The target is a KTSC domain-containing protein from an unclassified Cetobacterium.

Target sequence: MIKLNFRKIDKSPVENIYYYKEDETLLVELKSSLIYMCHDVPFDNIMDILKVIESGEDPISTIKKFNPIII

Starting binder: SKEEELKNIISIAKFFIKMLKELGEIIAELKEAEETETETETETETKRQKIKNILSLIKRIFIKLVRRVGGVSDKEAEAMFEEVLAAA

In silico complex, binder last:
């Protein structure tokens, strides 16, 4: 499991991102403490999600495309 | 639906077990490296940071699961986590 580093933006809802490469599982932890767990997320899509977060765009809409389970 | 909720809890529990397995593997690797002196201090510190990150995430997910299933407060869930750690 890898904790992903990204440029933090104060208005972003994202606190932490974790990725499990072997089974392609993405975890996105929000500043609200809500956690999205997404299965079957290829690494290329992880890079797209990071770009969205760093650009200041809404990452939640992008994450929802991967049918997350809310923890 | 209750069936969908149960499937989600099972999926979360499966992932939780994977985190515990990975934690055990990294701890074993760290002990081996220390006994054989086969790693640099930087490599050892990287493993310690991984252990810290995984354990912190395990705690946060544990608290969420216990609250979701048991309807307890954050403080009650934290106390339960500490009891589990003390027993281990």
């Amino acid at each position: 499991m890898i904790k992903l580093n990204f440029r933090k933006i104060d208005k972003s809802p994202v606190e932490n991102i974790y990725y499990y490469k072997e089974d392609e599982t993405l975890l996105v932890e929000l500043k609200s403490s809500l956690i999205y767990m997404c299965h079957d997320v290829p690494f290329d899509n992880i890079m797209d999600i990071l770009k969205v977060i760093e650009s200041g765009e809404d990452p939640i809409s992008t994450i929802k495309k991967f049918n997350p389970i809310i923890i | 639906s209750k069936e969908e909720e149960l499937k989600n809890i099972i999926s979360i529990a499966k992932f939780f077990i994977k985190m515990l397995k990975e934690l055990g593997e990294i701890i074993a690797e760290l002990k081996e490296a220390e006994e054989t002196e086969t790693e640099t201090e930087t490599e050892t510190e990287t493993k310690r940071q991984k252990i810290k990150n995984i354990l912190s995430l395990i705690k946060r997910i544990f608290i969420k699961l216990v609250r979701r299933v048991g309807g307890v407060s954050d403080k009650e869930a934290e106390a339960m986590f500490e009891e589990v750690l003390a027993a281990a």

All structures and outcomes here are computed rather than measured, with each change judged by its predicted interface.

The first mutant of the binder is Asn8→Val/Ile12→Val/Glu22→Asp, all in helix 1. Asn8 touches target Ile69, Ile12 lies against target Met37, Ile69 and Ile71, and Glu22 hydrogen-bonds to the target's Tyr20 and Met1 backbone. Predicted binding is reduced, so the starting design remains the running best. Val8 keeps its contact, but Val12 reaches only Ile71 and Asp22 loses Tyr20. Thinner hydrophobic packing may contribute.

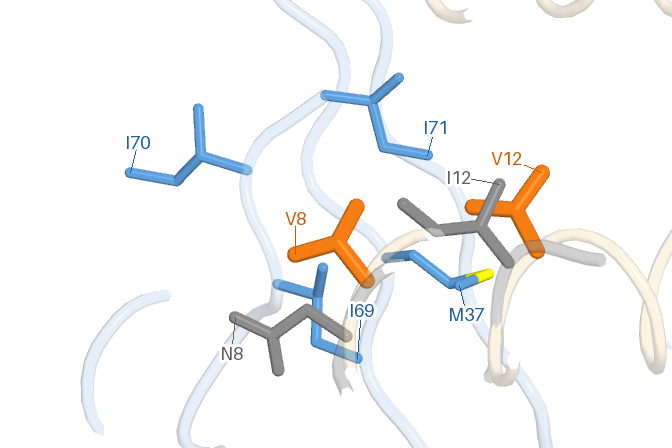
Ile12→Val and Asn8→Val, with old side chains gray, new ones orange, and target Met37, Ile69 and Ile71 blue. In every panel, a dashed line is a polar contact in that particular model; some don't hold up in repeat predictions, and the text doesn't count them.

Phe15→Leu/Arg60→Leu/Ile61→Tyr spans both helices. Phe15 covers target Tyr20, Thr25, Leu27 and Met37. In helix 2, Arg60 bonds to target Tyr18 and Glu29, while Ile61 grazes target Ile35 and Ile71. This mutant ranks lower. Tyr61 gains packing, but Leu60 makes no polar bonds and Leu15 loses Thr25 and Met37, suggesting that leucine is too short for that patch.

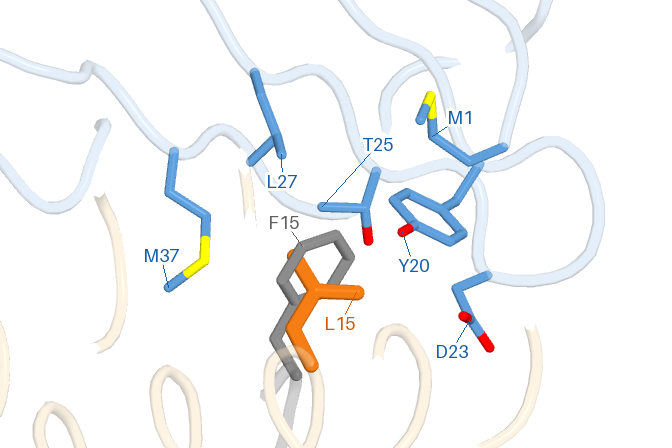
Phe15→Leu beside target Tyr20, Thr25, Leu27 and Met37.

Asn8→Gln/Phe15→Met/Lys18→Tyr alters the Ile69 contact, the Phe15 patch and Lys18's salt bridge to target Asp23. It is predicted to diminish binding sharply. Gln8 and Met15 keep their predecessors' partners, whereas the new tyrosine rests on target Tyr20 and Asp23 without a complementary charge, a plausible cost.

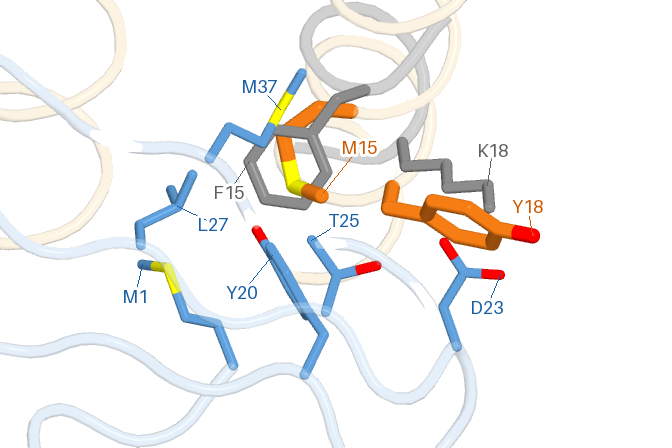
Phe15→Met and Lys18→Tyr near target Tyr20 and Asp23.

In Ile12→Val/Ile54→Phe/Leu57→Tyr, the first replacement trims the residue facing target Met37, Ile69 and Ile71. Ile54 and Leu57 both touch target Met1, and Leu57 also meets target Tyr18. The mutant ranks far lower and cannot be placed reliably on the target. Two aromatic rings might crowd Met1, but there are no contacts to confirm this.

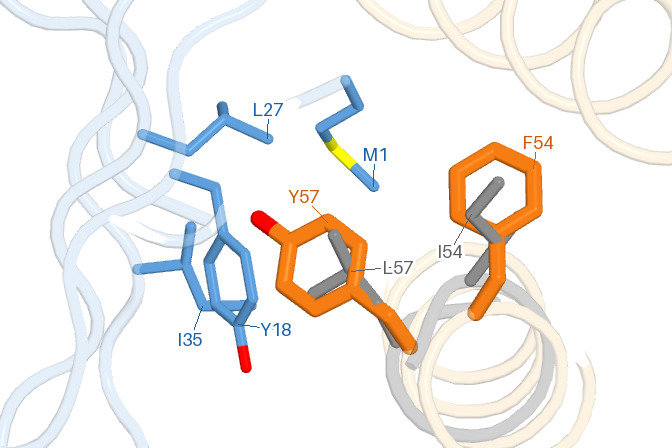
Leu57→Tyr and Ile54→Phe with target Met1 and Tyr18.

Leu57→Phe/Ile61→Lys/Lys64→Glu reworks helix 2 where it faces target Met1, Tyr18, Ile35 and Ile71. Lys64 lies across both target isoleucines and hydrogen-bonds to the backbone of target Ser33. The combination is predicted to be strongly deleterious. No dependable arrangement emerges, perhaps because Lys61 brings charge to a hydrophobic surface and glutamate cannot donate lysine's hydrogen bond.

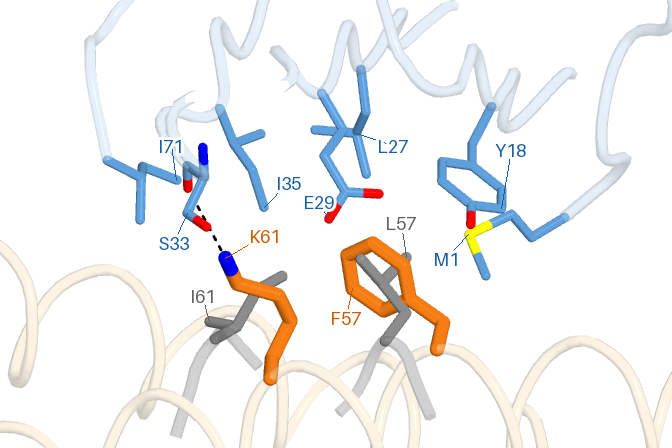
Leu57→Phe and Ile61→Lys with target Tyr18, Ile35 and Ile71.

Next comes Asn8→Ile/Ser11→Val/Ile54→Tyr. Ser11 hydrogen-bonds to target His39, while Asn8 and Ile54 touch target Ile69 and Met1, respectively. Predicted binding falls. Ile8 and Val11 both meet Ile69, and Tyr54 bonds to the Met1 backbone as binder Glu22 lets go of it. The new packing may not repay the lost His39 bond.

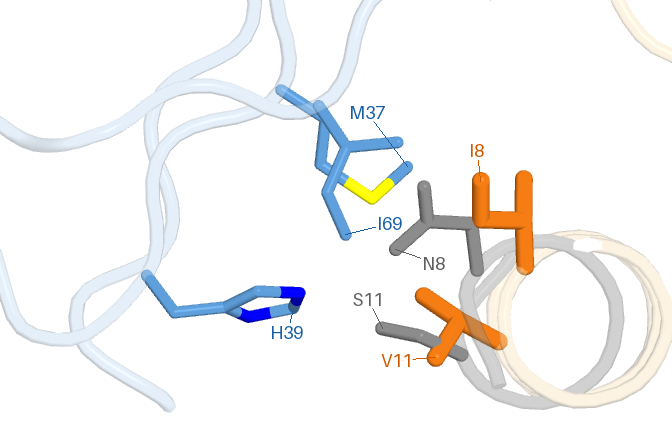
Ser11→Val and Asn8→Ile near target His39 and Ile69.

Ile12→Leu/Glu22→Pro/Arg60→Tyr changes the packing around target Ile69 and the polar bonds to target Met1, Tyr20, Tyr18 and Glu29. It ranks far below the running best, with no trustworthy bound structure. Proline lacks the backbone NH that a helix needs, making it a likely contributor.

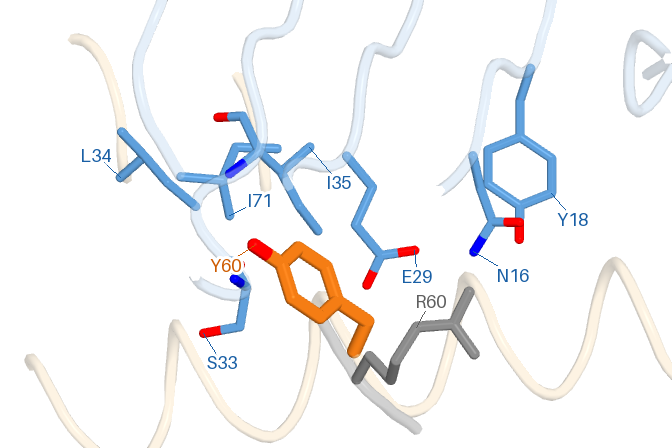
Arg60→Tyr laid onto the earlier design's pose, near target Tyr18 and Glu29.

Phe15→Met/Lys18→Tyr/Leu57→Gln revisits the Phe15 patch and the bridge to target Asp23, along with the leucine on target Met1 and Tyr18. Predicted binding is greatly reduced. The binder shifts: Met15 moves toward target Met1, Tyr18 and Ile35, Gln57 bonds to target Glu29, and Ser11 leaves target His39. Both mutants carrying this methionine and tyrosine pair fare badly, which casts suspicion on it without separating its members.

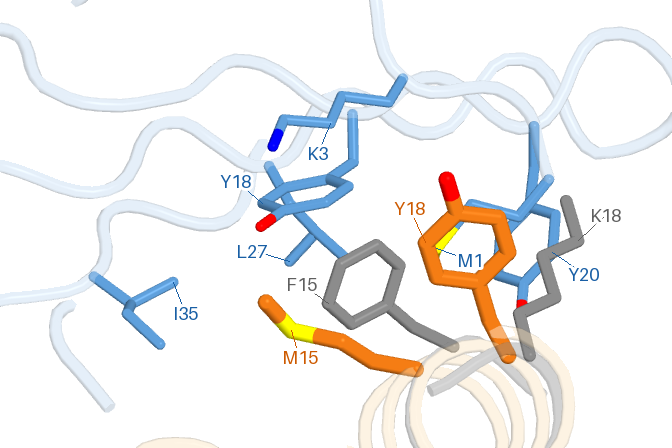
Phe15→Met and Lys18→Tyr near target Met1, Tyr18 and Tyr20, with the old binder laid onto the new pose.

Asn53→Thr/Arg60→Val/Arg68→Tyr stays within helix 2. Asn53 brushes target Lys3, Arg60 pairs with target Glu29, and Arg68 hydrogen-bonds to the backbone of target Ile70. The mutant ranks lower. Thr53 meets target Lys3 and Tyr18 and Val60 meets target Ile35, but Tyr68 finds no lasting partner, so the lost backbone bond may matter.

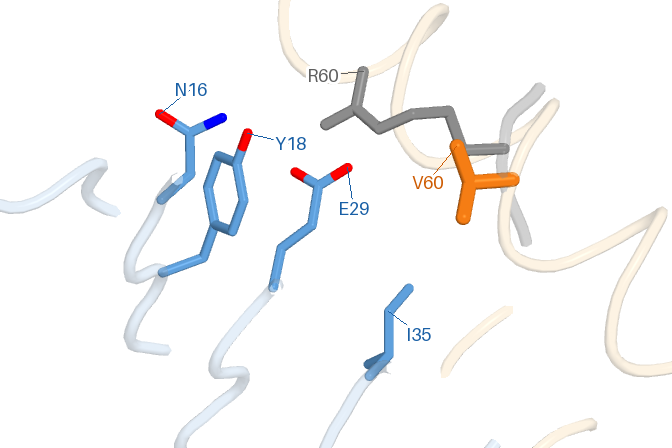
Arg60→Val beside target Tyr18, Glu29 and Ile35.

Ser11→Gly/Glu22→Lys/Arg60→His replaces hydrogen-bond partners of target His39, Met1, Tyr20 and Tyr18. Predicted binding drops steeply, and the binder's placement becomes uncertain. Glycine may loosen helix 1, and lysine cannot accept hydrogen bonds as glutamate does.

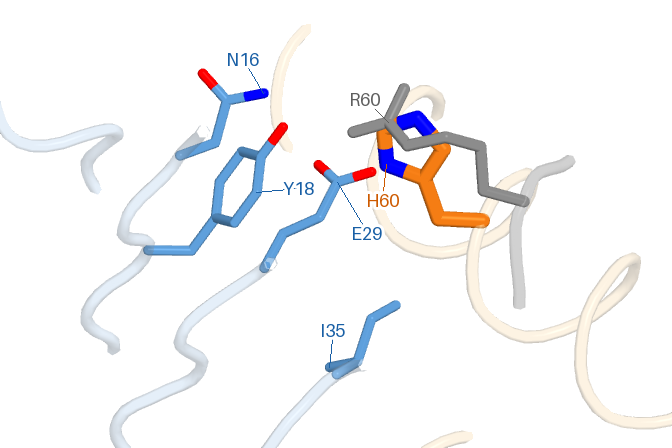
Arg60→His with target Tyr18 and Glu29.

With Phe15→Leu/Glu22→Ala/Ile61→Ala, three side chains get smaller: two that touch target Tyr20 and one at the edge of target Ile35 and Ile71. The predicted effect is strongly deleterious. No reliable complex results, possibly because too much packing surface disappears at once.

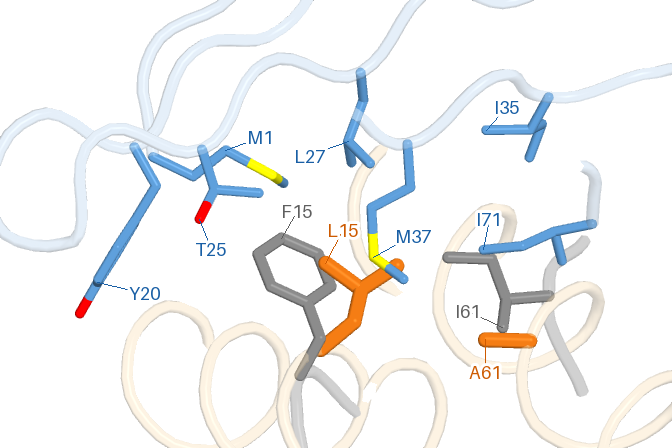
Phe15→Leu and Ile61→Ala with target Tyr20, Leu27 and Ile35.

Glu22→Trp/Ile54→Thr/Arg60→Glu changes two neighbours of target Met1 and reverses the charge facing target Glu29. It ranks below the running best. In a shifted complex, Trp22 lies on target Met1 and Tyr20, Thr54 disengages, and Glu60 bonds to target Lys3 and Tyr18. Those gains may not offset Lys64's separation from target Ser33 and Ile35.

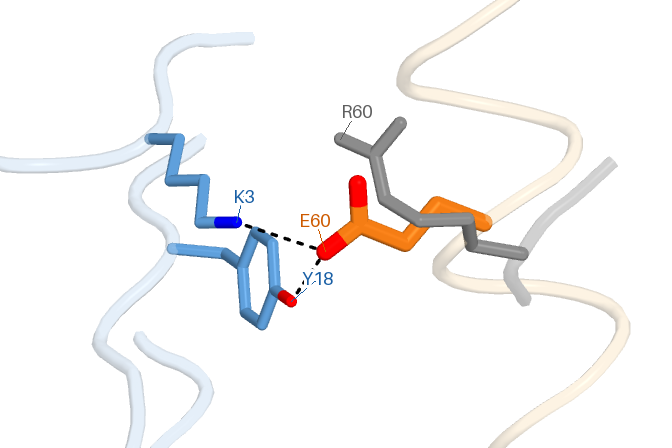
Arg60→Glu near target Lys3 and Tyr18, with the old binder laid onto the new pose.

Glu22→Pro/Leu57→Asn/Lys64→Glu affects two contacts with target Met1 and the bond to the target Ser33 backbone. Binding is predicted to be much weaker, and no convincing placement is found. Helix distortion, a lost hydrophobic side chain and a lost hydrogen-bond donor could each contribute.

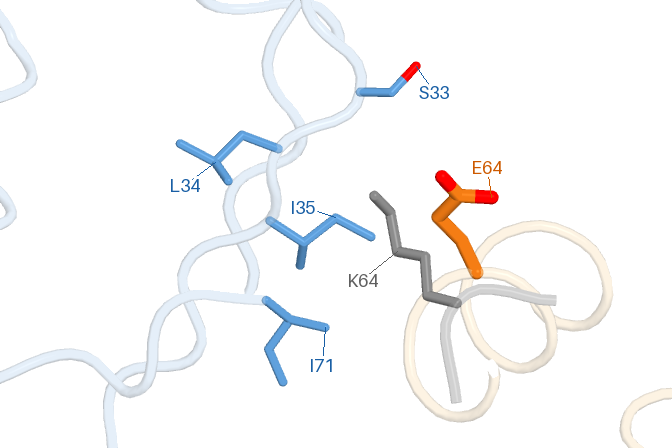
Lys64→Glu with target Ser33, Ile35 and Ile71.

In Glu22→Ser/Ile61→Val/Lys64→Arg, the old glutamate holds target Met1 and Tyr20, and the other two residues face target Ile35 and Ile71. This mutant ranks far lower. Ser22 touches only Tyr20, Val61 skims Ile71, and binder Ile54 loses Met1, yet Arg64 keeps lysine's contacts and adds a bond to the Ile71 backbone. The contacts do not readily explain so large a drop.

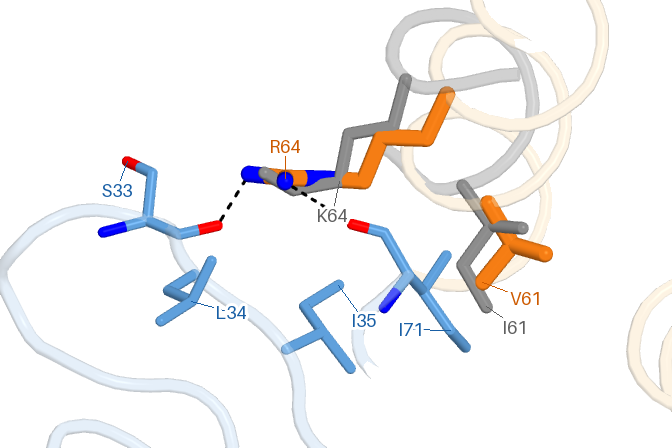
Lys64→Arg and Ile61→Val near target Ser33, Ile35 and Ile71.

Phe15→Met/Glu22→Leu/Lys64→Ala exchanges the ring on target Tyr20 and the side chains bonded to the target backbone at Met1 and Ser33. It is predicted to diminish binding. Met15 loses target Leu27, while Leu22 and Ala64 offer only packing. Binder Arg60 moves from target Tyr18 to Ser33, apparently an incomplete compensation.

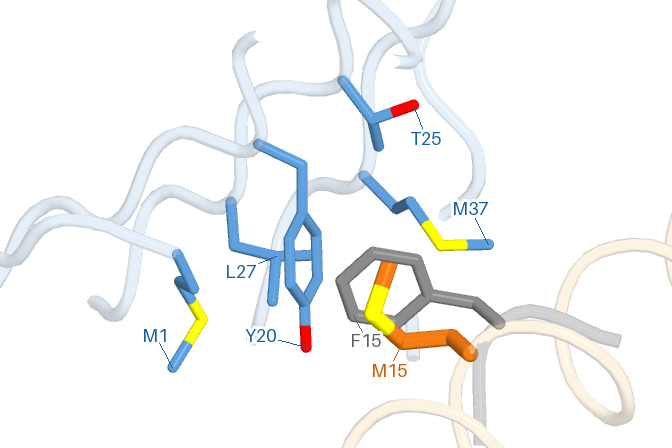
Phe15→Met beside target Tyr20, Thr25, Leu27 and Met37.

Phe15→Arg/Asn53→Asp/Arg60→Ser replaces the same ring, the asparagine near target Lys3, and the arginine bonded to target Tyr18 and Glu29. Predicted binding is improved, and all three replacements enter the running best. Arg15 still lies along target Tyr20, Thr25 and Met37, adding a salt bridge to target Asp23 and a hydrogen bond to Thr25. Asp53 pairs with Lys3, and binder Lys50 reaches the target Met1 backbone. Ser60 hardly touches the target, so Arg60's bonds are dispensable here. The new charge pairs probably help, although neither is tested alone.

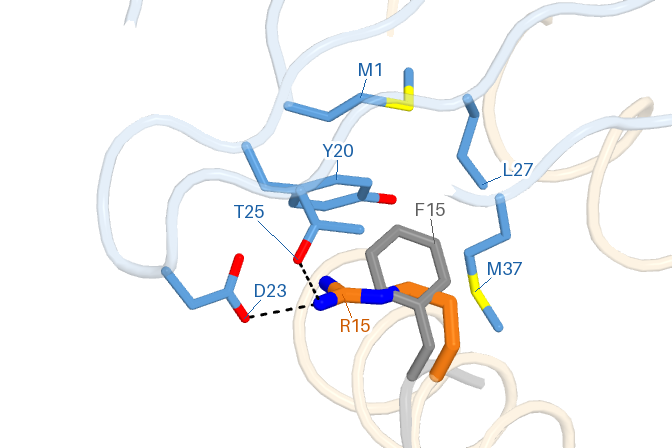
Phe15→Arg beside target Tyr20, Asp23, Thr25 and Met37.

On this background comes Lys50→His/Ile58→Ala/Arg67→Met. Of these helix 2 residues, only Lys50 has a steady target contact, its bond to Met1. The mutant ranks higher and becomes the running best. His50 preserves that bond, while Ala58 and Met67 make no lasting contact. Binder Glu22 gains a bond to target Tyr20, and Leu57 loses target Met1. These small changes leave the improvement unexplained.

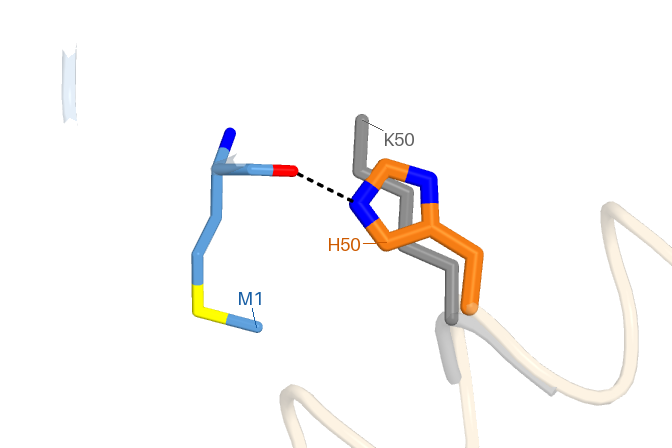
Lys50→His beside target Met1.

Glu22→Asp/Glu41→Lys/Ile63→Val shortens the partner of target Met1 and Tyr20 and changes two helix 2 residues with no steady target contact. It is predicted to be about neutral and is not carried forward. Asp22 merely grazes Tyr20, binder Lys18 and Met19 settle against that ring, and Lys18 switches its salt bridge from target Asp23 to target Glu22. The neighbours may be compensating for the lost bonds.

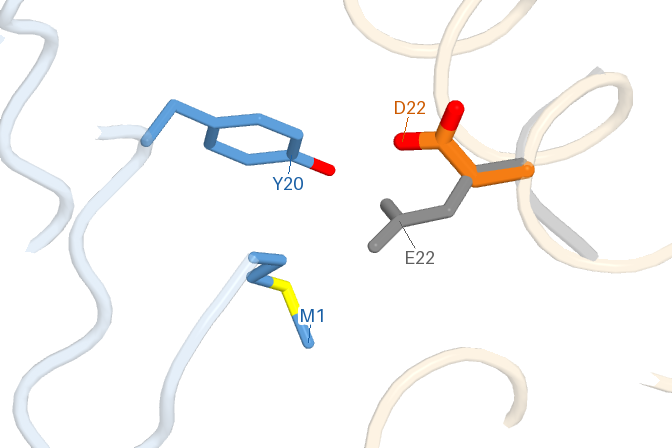
Glu22→Asp beside target Met1 and Tyr20.

The best design overall ranks above the start and carries Phe15→Arg/Lys50→His/Asn53→Asp/Ile58→Ala/Arg60→Ser/Arg67→Met. Its interface is predicted with confidence.

Final binder: SKEEELKNIISIAKRFIKMLKELGEIIAELKEAEETETETETETETKRQHIKDILSLAKSIFIKLVMRVGGVSDKEAEAMFEEVLAAA

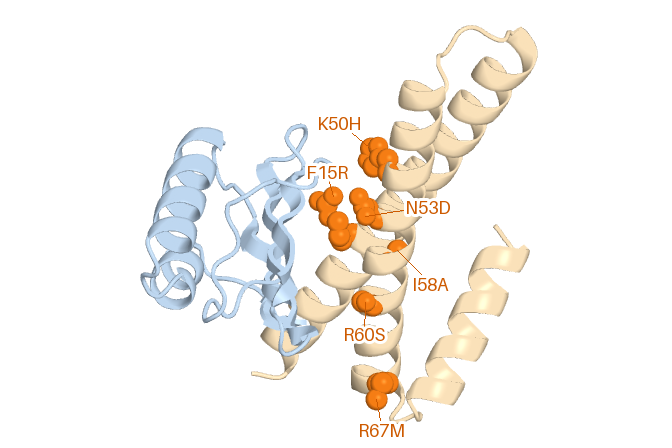
The final complex, with the target pale blue, the binder pale orange and side chains that differ from the start as orange spheres.

The predictions favor a binder that covers the hydrophobic face of the target's strands and matches the charges beside it. On helix 1, this means isoleucine at 12 against target Ile69 and Ile71, with Asn8 alongside and a small hydrogen-bonding residue at 11 for target His39. Long, positive side chains at 15 and 18 pair with target Asp23, and Arg15 also spans target Tyr20, Thr25, Leu27 and Met37. Glu22 bonds to target Met1 and Tyr20, though aspartate is tolerated in one background.

On helix 2, the favored pattern is a hydrogen-bonding residue at 50 for the target Met1 backbone, an acid at 53 for target Lys3, and aliphatic residues at 54 and 57 for target Met1 and Tyr18. Lys64 and Arg68 donate hydrogen bonds to the target backbone at Ser33 and Ile70, while position 60 can be small.

Because every mutant combines replacements, the cautions are tentative. The predictions disfavor proline or glycine in helix 1, leucine or methionine at 15, tyrosine at 18, aromatic or polar residues at 54 and 57, and the replacements tried for Ile12, Ile61 and Lys64.